A phenylalanine, the only aromatic residue of the site, lay beside a leucine on the helical surface of the target, an HTH domain-containing protein from Lactobacillus intestinalis. Around this nonpolar pair were short loops bearing serine and asparagine, and several charged side chains. All structures and binding outcomes described here were computed, not measured.

The target sequence was: MTSVQLTLNINGVLFPNQRVKLSEFEAKVYKLIPVGKENAVSVAHLAQMLNVSTRLIVSTINKLRRKSYDIGSGRDVGCYRFKDPQEYLEYMNRVAKENREREKVYQAMKRTPMAQKVTIVTNNPKENKHEEISN

The starting design, a 70-residue minibinder, was: SLSELTRSVLRGMTNSDPQEYVEYLEAKAAALAEAGSEEDREAAAELRDIARDIQRLGPEEAREYIEDIQ

The two are predicted to dock like this:
Amino acid sequence: MTSVQLTLNINGVLFPNQRVKLSEFEAKVYKLIPVGKENAVSVAHLAQMLNVSTRLIVSTINKLRRKSYDIGSGRDVGCYRFKDPQEYLEYMNRVAKENREREKVYQAMKRTPMAQKVTIVTNNPKENKHEEISN
Amino acid sequence: SLSELTRSVLRGMTNSDPQEYVEYLEAKAAALAEAGSEEDREAAAELRDIARDIQRLGPEEAREYIEDIQ
């Protein structure tokens, strides 16, 4: 089992003016996402509060994460901002586990009968990514 | 998940000035709603939702969103 090893810089916590700027709408969404997993709100609720589609809310949360804003979520949990490092690590450990499972499926798919028709390829010990297999 | 009819309409205009795109989407939604099939009405509603989303965004983010949904 691989643990997620993240270095937390408590003394280097970024202040808002040191982060990637948010658009007006991104800031509205971020402000409505509560602190703490126990207070999580659904994408549907956010969409209702802002009178937009759930599609736009999901897209915006994705952009916030790409800008390194603290947003956790989970199936049946909703969205929340991490209240402490423990919530962050819990989220990151779950994501790491999901990524490992996705990698297992990807590697298995490289060994299907159809994969043999695309290339005569077995495992390549030098590289995890293959140019001959599209993702 | 958007219907295939909706996706076809979204790809029908490639010049992504947000105001022109909203007008395009609203015109297509109105035409579909008038046509009257259940599939057409569903697509019309999806297109109106997307037009509303675009109008809630600033110009630069609206352009990004339009590219993302096509």

From the binder's third helix, Asp53 hydrogen-bonded to target Ser53 and lay against target Leu56, while Arg52 and Arg56 met target Asn51 and Val52, respectively. Binder Leu57 covered target Phe25 and Leu56. In the fourth helix, Glu61 hydrogen-bonded to target Ser23, Glu64 paired with target Lys63, and Tyr65 rested on target Leu56. Each design was made from, and compared with, the best one so far, called the template.

When A27R was made, the binder was predicted to bind the target better. Neither alanine nor arginine at this position in the second helix touched the target consistently, so the contacts did not explain the gain. The change entered the template.

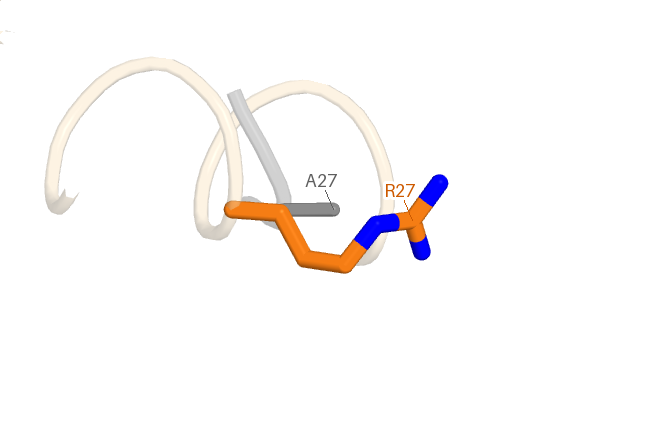
A27R, with no target residue near enough to draw; in the close-ups, the old side chain is gray, the new one orange and target residues blue. In every panel, a dashed line is a polar contact in that particular model; a bond that most other predictions lack is treated as absent in the text.

Given D53E, the design was expected to fall far short of the template in binding. Binder Asp53 had hydrogen-bonded to both the backbone and the side chain of target Ser53, whereas the glutamate design could not be placed reliably on the target. Since the charge was unchanged, the extra methylene probably carried the carboxylate past its partners.

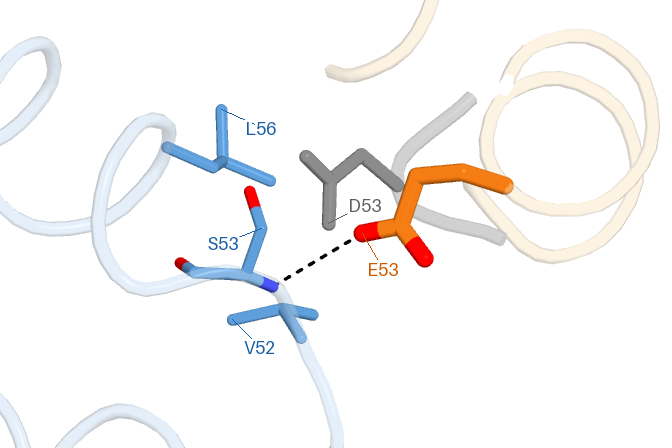
D53E with target Val52, Ser53 and Leu56.

Benchmarked against the template, the D49Y design ranked far lower for predicted binding. Binder Asp49, one helical turn from Asp53, had only grazed target Ser53, yet tyrosine left no dependable model of the complex. The ring may have been too bulky beside that loop, or the acid may have mattered more than its light contact suggested.

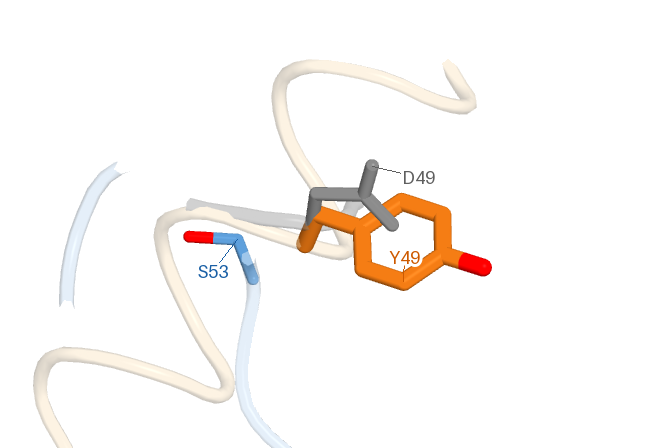
D49Y with target Ser53.

With D53F on the binder, predicted affinity dropped sharply, and no convincing binding mode emerged. Phenylalanine could in principle have covered target Leu56, but its ring could not replace the aspartate's hydrogen bonds to target Ser53.

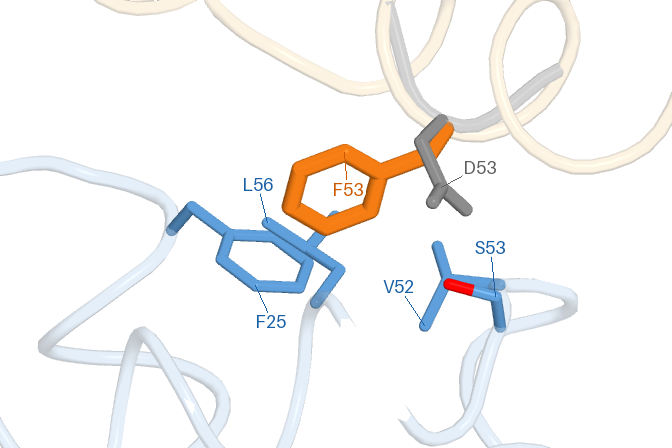
D53F, overlaid on the earlier design's pose, with target Phe25, Val52, Ser53 and Leu56.

When S1R+D53T+E61D was introduced, the binder was predicted to bind much more weakly, and its position on the target became uncertain. The changes put a positive charge at the binder's N-terminus, which had brushed target Arg55, removed the carboxylate facing target Ser53, and shortened the one facing target Ser23. Loss of binder Asp53 was a plausible cause, given the earlier substitutions there, but this design could not separate the three.

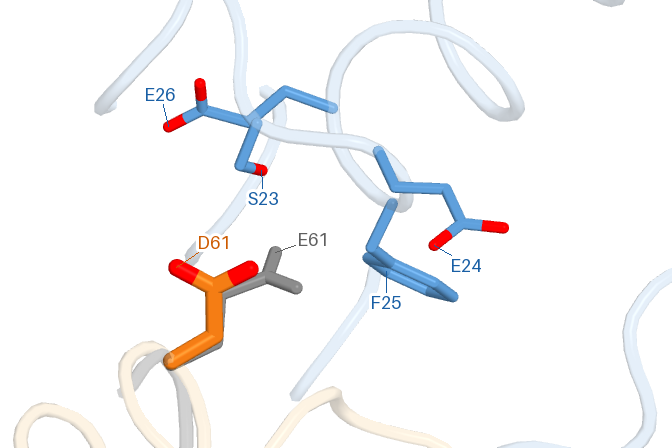
E61D, overlaid on the earlier design's pose, with target Ser23, Glu24, Phe25 and Glu26.

Given R56F, binding was expected to fall well below that of the template. Binder Arg56 had lain along target Asn51 and Val52, and with phenylalanine the complex could no longer be modelled with confidence. A rigid ring with no hydrogen-bonding groups seemed ill suited to this partly polar loop.

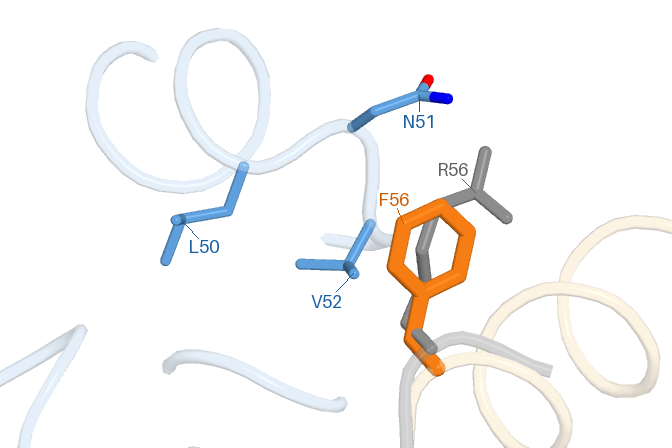
R56F with target Leu50, Asn51 and Val52.

Set against the template, the E61I design ranked much lower for computed binding and had no reliable pose. Binder Glu61 had touched and hydrogen-bonded to target Ser23. Isoleucine offered the serine no acceptor, which suggested that this position needed a polar group despite the nearby target Phe25.

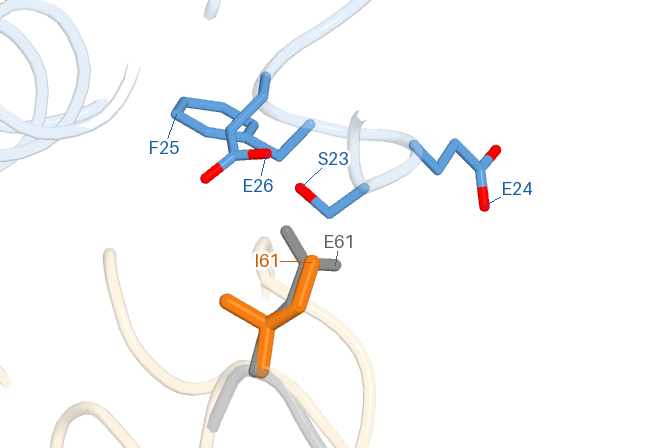
E61I, overlaid on the earlier design's pose, with target Ser23, Glu24, Phe25 and Glu26.

With D40S+R52Q+R56F on the binder, predicted affinity again decreased steeply, and no trustworthy complex was obtained. Binder Asp40 had made no lasting contact, whereas both arginines had rested on target Asn51. Because R56F alone had produced a similar loss, the result said little about the other two changes, except that they did not rescue it.

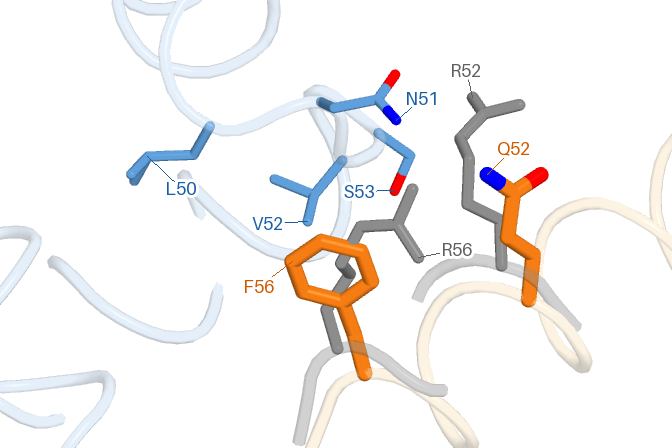
R56F and R52Q with target Leu50, Asn51, Val52 and Ser53.

When L57V was made, the binder was predicted to bind about equally well. From the loop between the third and fourth helices, valine covered target Phe25 and Leu56 as leucine had, and binder Glu61 newly touched target Glu26. A smaller aliphatic side chain apparently sufficed for this patch, but with no advantage shown, the template kept leucine.

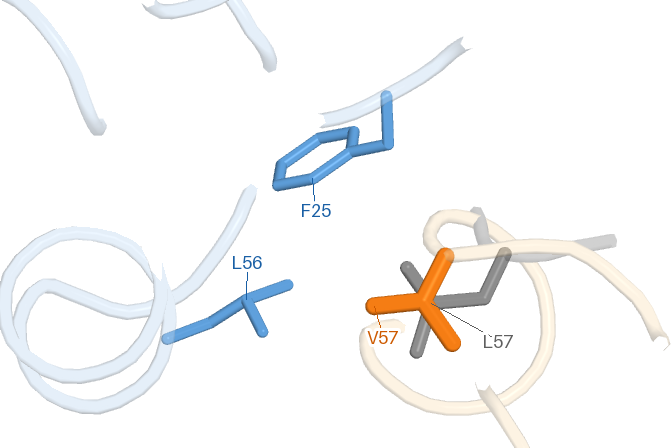
L57V with target Phe25 and Leu56.

Given E61D alone, the design was expected to surpass the template in binding. Aspartate kept the hydrogen bond to target Ser23, added one to the backbone of target Phe25, and packed against that residue. The shorter side chain probably placed its carboxylate better at the start of the target helix, where backbone amides are free to donate. Elsewhere, binder Asp68 gained a salt bridge to target Lys63, and binder Glu64 pressed against that lysine while nearing the like-charged target Glu26. Binder Arg52 left target Asn51. E61D was carried forward, and its effect here pointed to S1R or D53T as the source of the earlier triple change's loss.

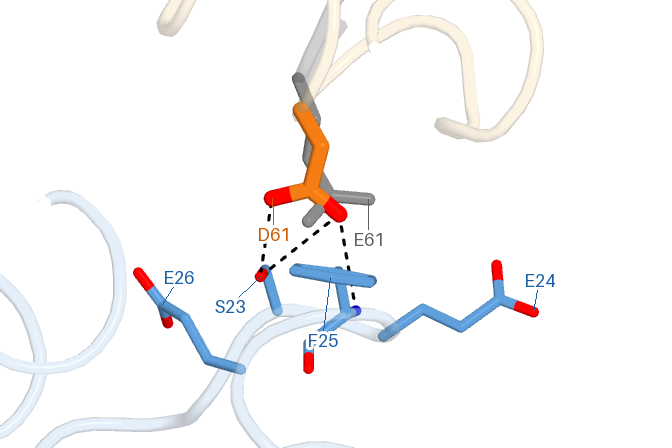
E61D with target Ser23, Glu24, Phe25 and Glu26.

Benchmarked against this new template, the D61G design ranked far lower for predicted binding. Glycine made no persistent contact, giving up the bonds to target Ser23 and Phe25, and its flexibility may also have loosened the fourth helix. Like isoleucine, it lacked the carboxylate that this position appeared to need.

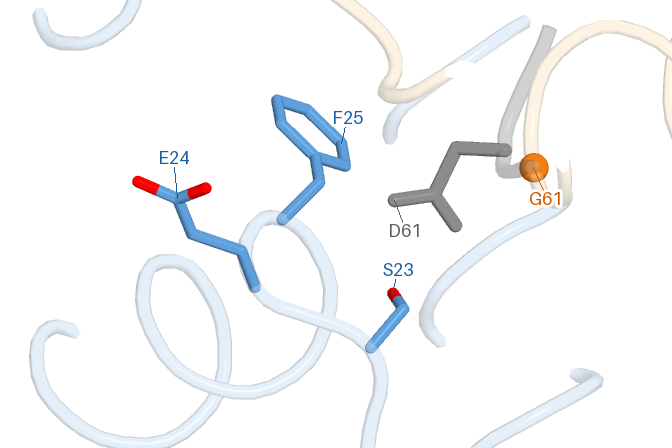
D61G with target Ser23, Glu24 and Phe25.

With L2W+L57T on the binder, predicted affinity decreased. Tryptophan still lay against target Arg55, but threonine retained only target Leu56 and lost target Phe25. Binder Asp61 also lost its backbone bond to that phenylalanine, and binder Arg56 its bond to target Asn51. New hydrogen bonds from binder Arg52 to target Asn51 and from binder Glu60 to target Glu24 evidently did not compensate. Since the similarly shaped valine had been tolerated, threonine's hydroxyl may have suited the nonpolar patch poorly, although the tryptophan could also have been responsible.

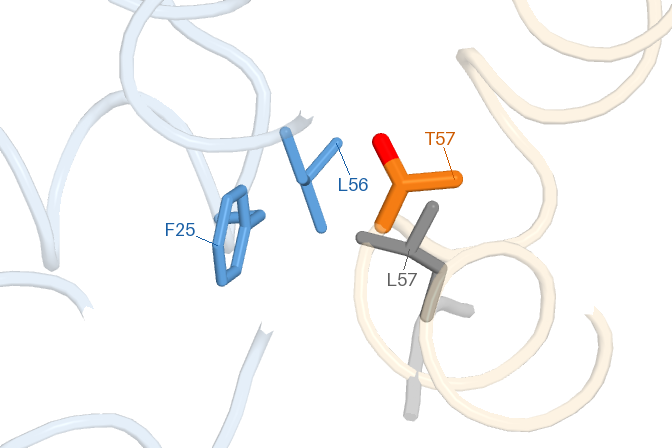
L57T with target Phe25 and Leu56.

When D53F was made again, now in the template containing Asp61, the binder was predicted to bind far worse and could not be positioned with any certainty. The improved contacts around target Ser23 apparently could not make up for losing the hydrogen bonds to target Ser53.

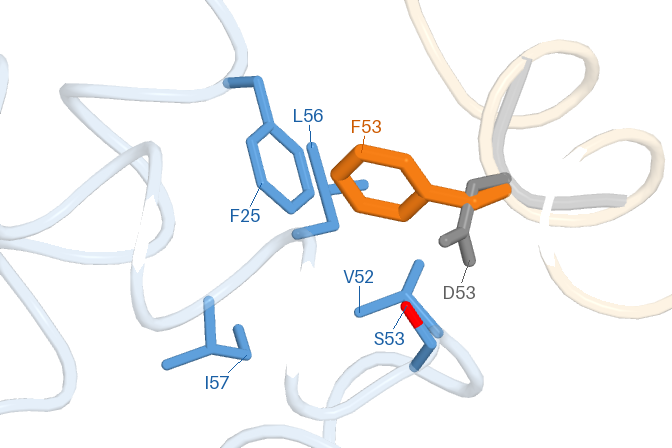
D53F, overlaid on the earlier design's pose, with target Phe25, Val52, Ser53, Leu56 and Ile57.

Given N15T+R56N+D68E, the design was expected to outperform the template in binding. Binder Asn56 kept the hydrogen bond that arginine had been making to the backbone of target Asn51, with less packing against the loop. Unlike phenylalanine, both residues could donate such a bond. Binder Glu68 preserved the salt bridge to target Lys63, while binder Glu64 lost its own and moved away from the repulsive target Glu26. Position 15 stayed clear of the target. No single change could be credited, and all three entered the template.

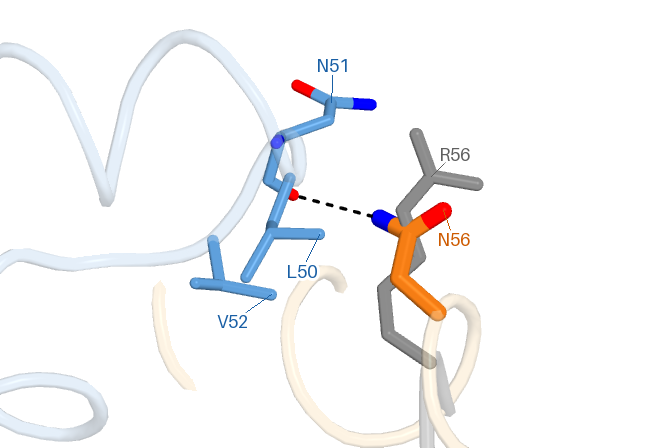
R56N with target Leu50, Asn51 and Val52.

Compared with the template, the L2I design ranked about equally for predicted binding. Isoleucine lay against target Arg55 as leucine had, suggesting that this contact near the binder's N-terminus was insensitive to side-chain branching. Leucine was retained.

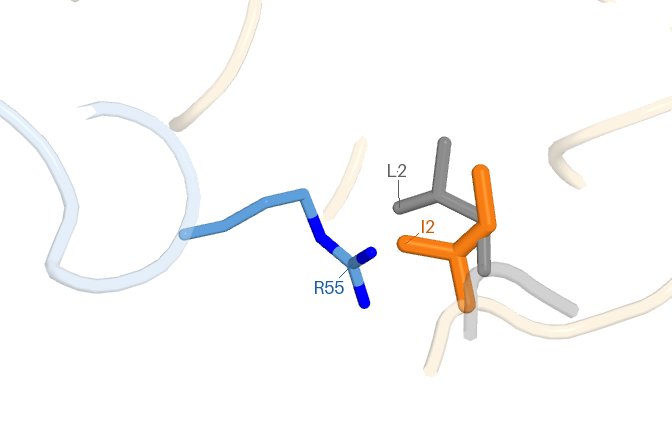
L2I with target Arg55.

With A31R+L32A+E67R on the binder, predicted affinity roughly matched that of the template. None of these positions, two in the second helix and one in the fourth, engaged the target steadily before or after. That was consistent with the neutral result, and the changes were not kept.

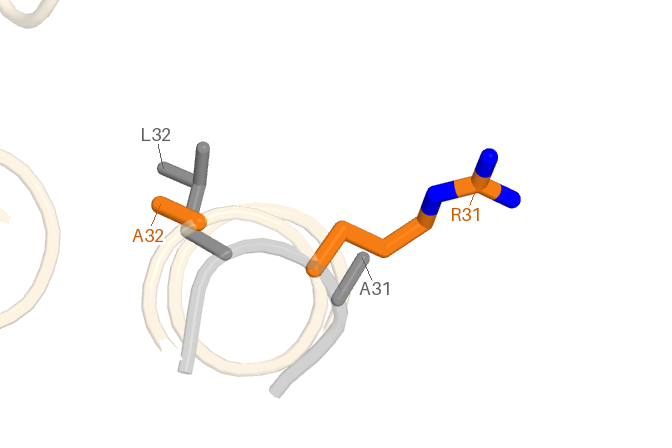
A31R and L32A, with no target residue near enough to draw.

When L25A+D40S was introduced, the binder was predicted to bind better. Neither position, in the binder's second and third helices respectively, had a stable target contact in either form. Elsewhere, however, binder Asp49 settled against target Ser53, binder Arg52 returned to target Asn51, and binder Glu64 regained its salt bridge to target Lys63. The smaller side chains may have subtly adjusted how the helices sat, though their separate effects were unknown. Both were carried forward.

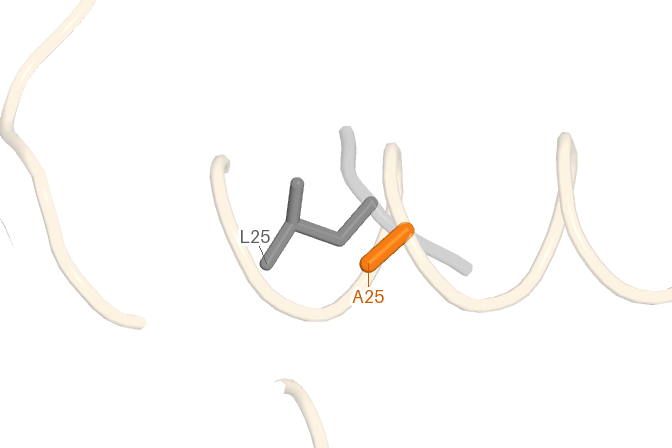
L25A, with no target residue near enough to draw.

Given L2R+E64Q, the design was expected to roughly equal the template in binding. Binder Arg2 still packed against target Arg55, despite bringing like charges together, and binder Gln64 gave up the salt bridge to target Lys63. Both sites seemed tolerant, the latter perhaps because binder Glu68 also paired with the lysine. The template was unchanged.

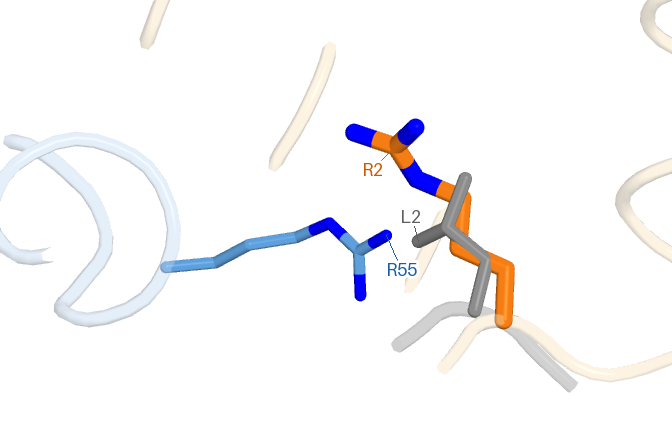
L2R with target Arg55.

Benchmarked against the template, the L2F+R52K+L57F design ranked lower for predicted binding. Each new side chain kept its predecessor's partners: binder Phe2 met target Arg55, binder Phe57 covered target Phe25 and Leu56, and binder Lys52 touched target Asn51 and now Val52 as well. However, binder Asp61 lost its bond to target Ser23 and its packing on target Phe25, and the salt bridge from binder Glu64 disappeared. The larger ring at position 57 may have displaced the fourth helix, but no design tested that change alone.

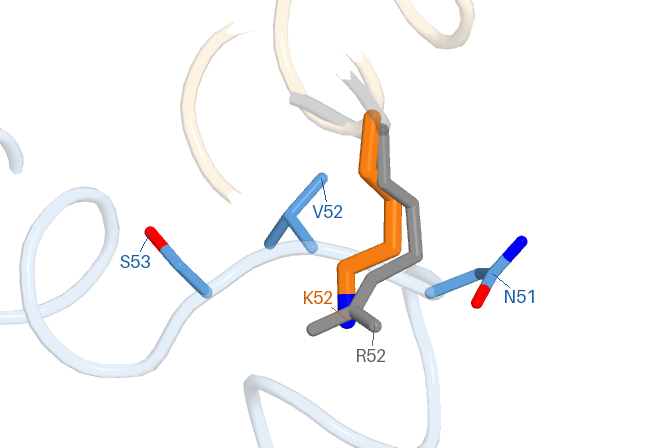
R52K with target Asn51, Val52 and Ser53.

The best design overall was therefore the one produced by L25A+D40S, which differed from the start by N15T+L25A+A27R+D40S+R56N+E61D+D68E. It was predicted to bind far better than the starting design, with a confidently modelled interface.

Its sequence was: SLSELTRSVLRGMTTSDPQEYVEYAERKAAALAEAGSEESREAAAELRDIARDIQNLGPEDAREYIEEIQ

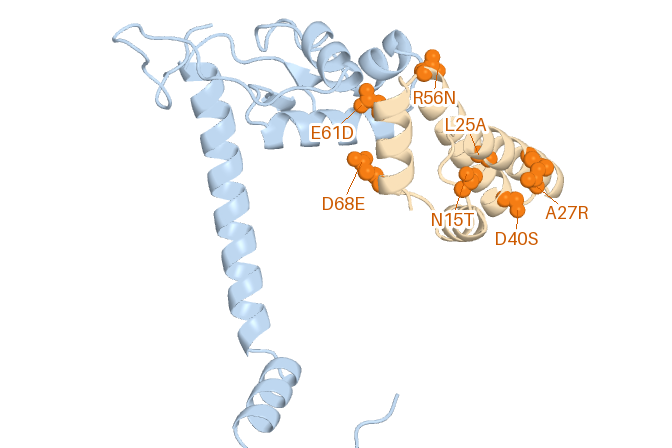
The final complex, with the target pale blue, the binder pale orange and the side chains that differ from the start shown as orange spheres.

For this target, the predictions favored short, precisely placed carboxylates at binder positions 53 and 61. Asp53 engaged the backbone and side chain of target Ser53, and neither a longer acid nor an aromatic ring could replace it. Asp61 bridged target Ser23 and the backbone of target Phe25, outperforming glutamate despite lying near target Glu24. Between them, the nonpolar patch of target Phe25 and Leu56 was suited by leucine or valine at binder position 57, with binder Tyr65 also covering the leucine. Position 56 was best served by a hydrogen-bond donor, asparagine or arginine, for the backbone of target Asn51.

At the margins, the favored design met target Lys63 with binder Glu64 and Glu68, and target Arg55 with binder Glu46, Leu2 and the backbone of Ser1, although positions 2 and 64 accepted some variation. The predictions argued against aromatic rings at binder positions 49, 53 and 56, all facing the target's Asn51–Ser53 loop, and against removing the acid at 61. Less firmly, because they appeared only in combinations, they also disfavored threonine or phenylalanine at 57 and aromatic residues at 2.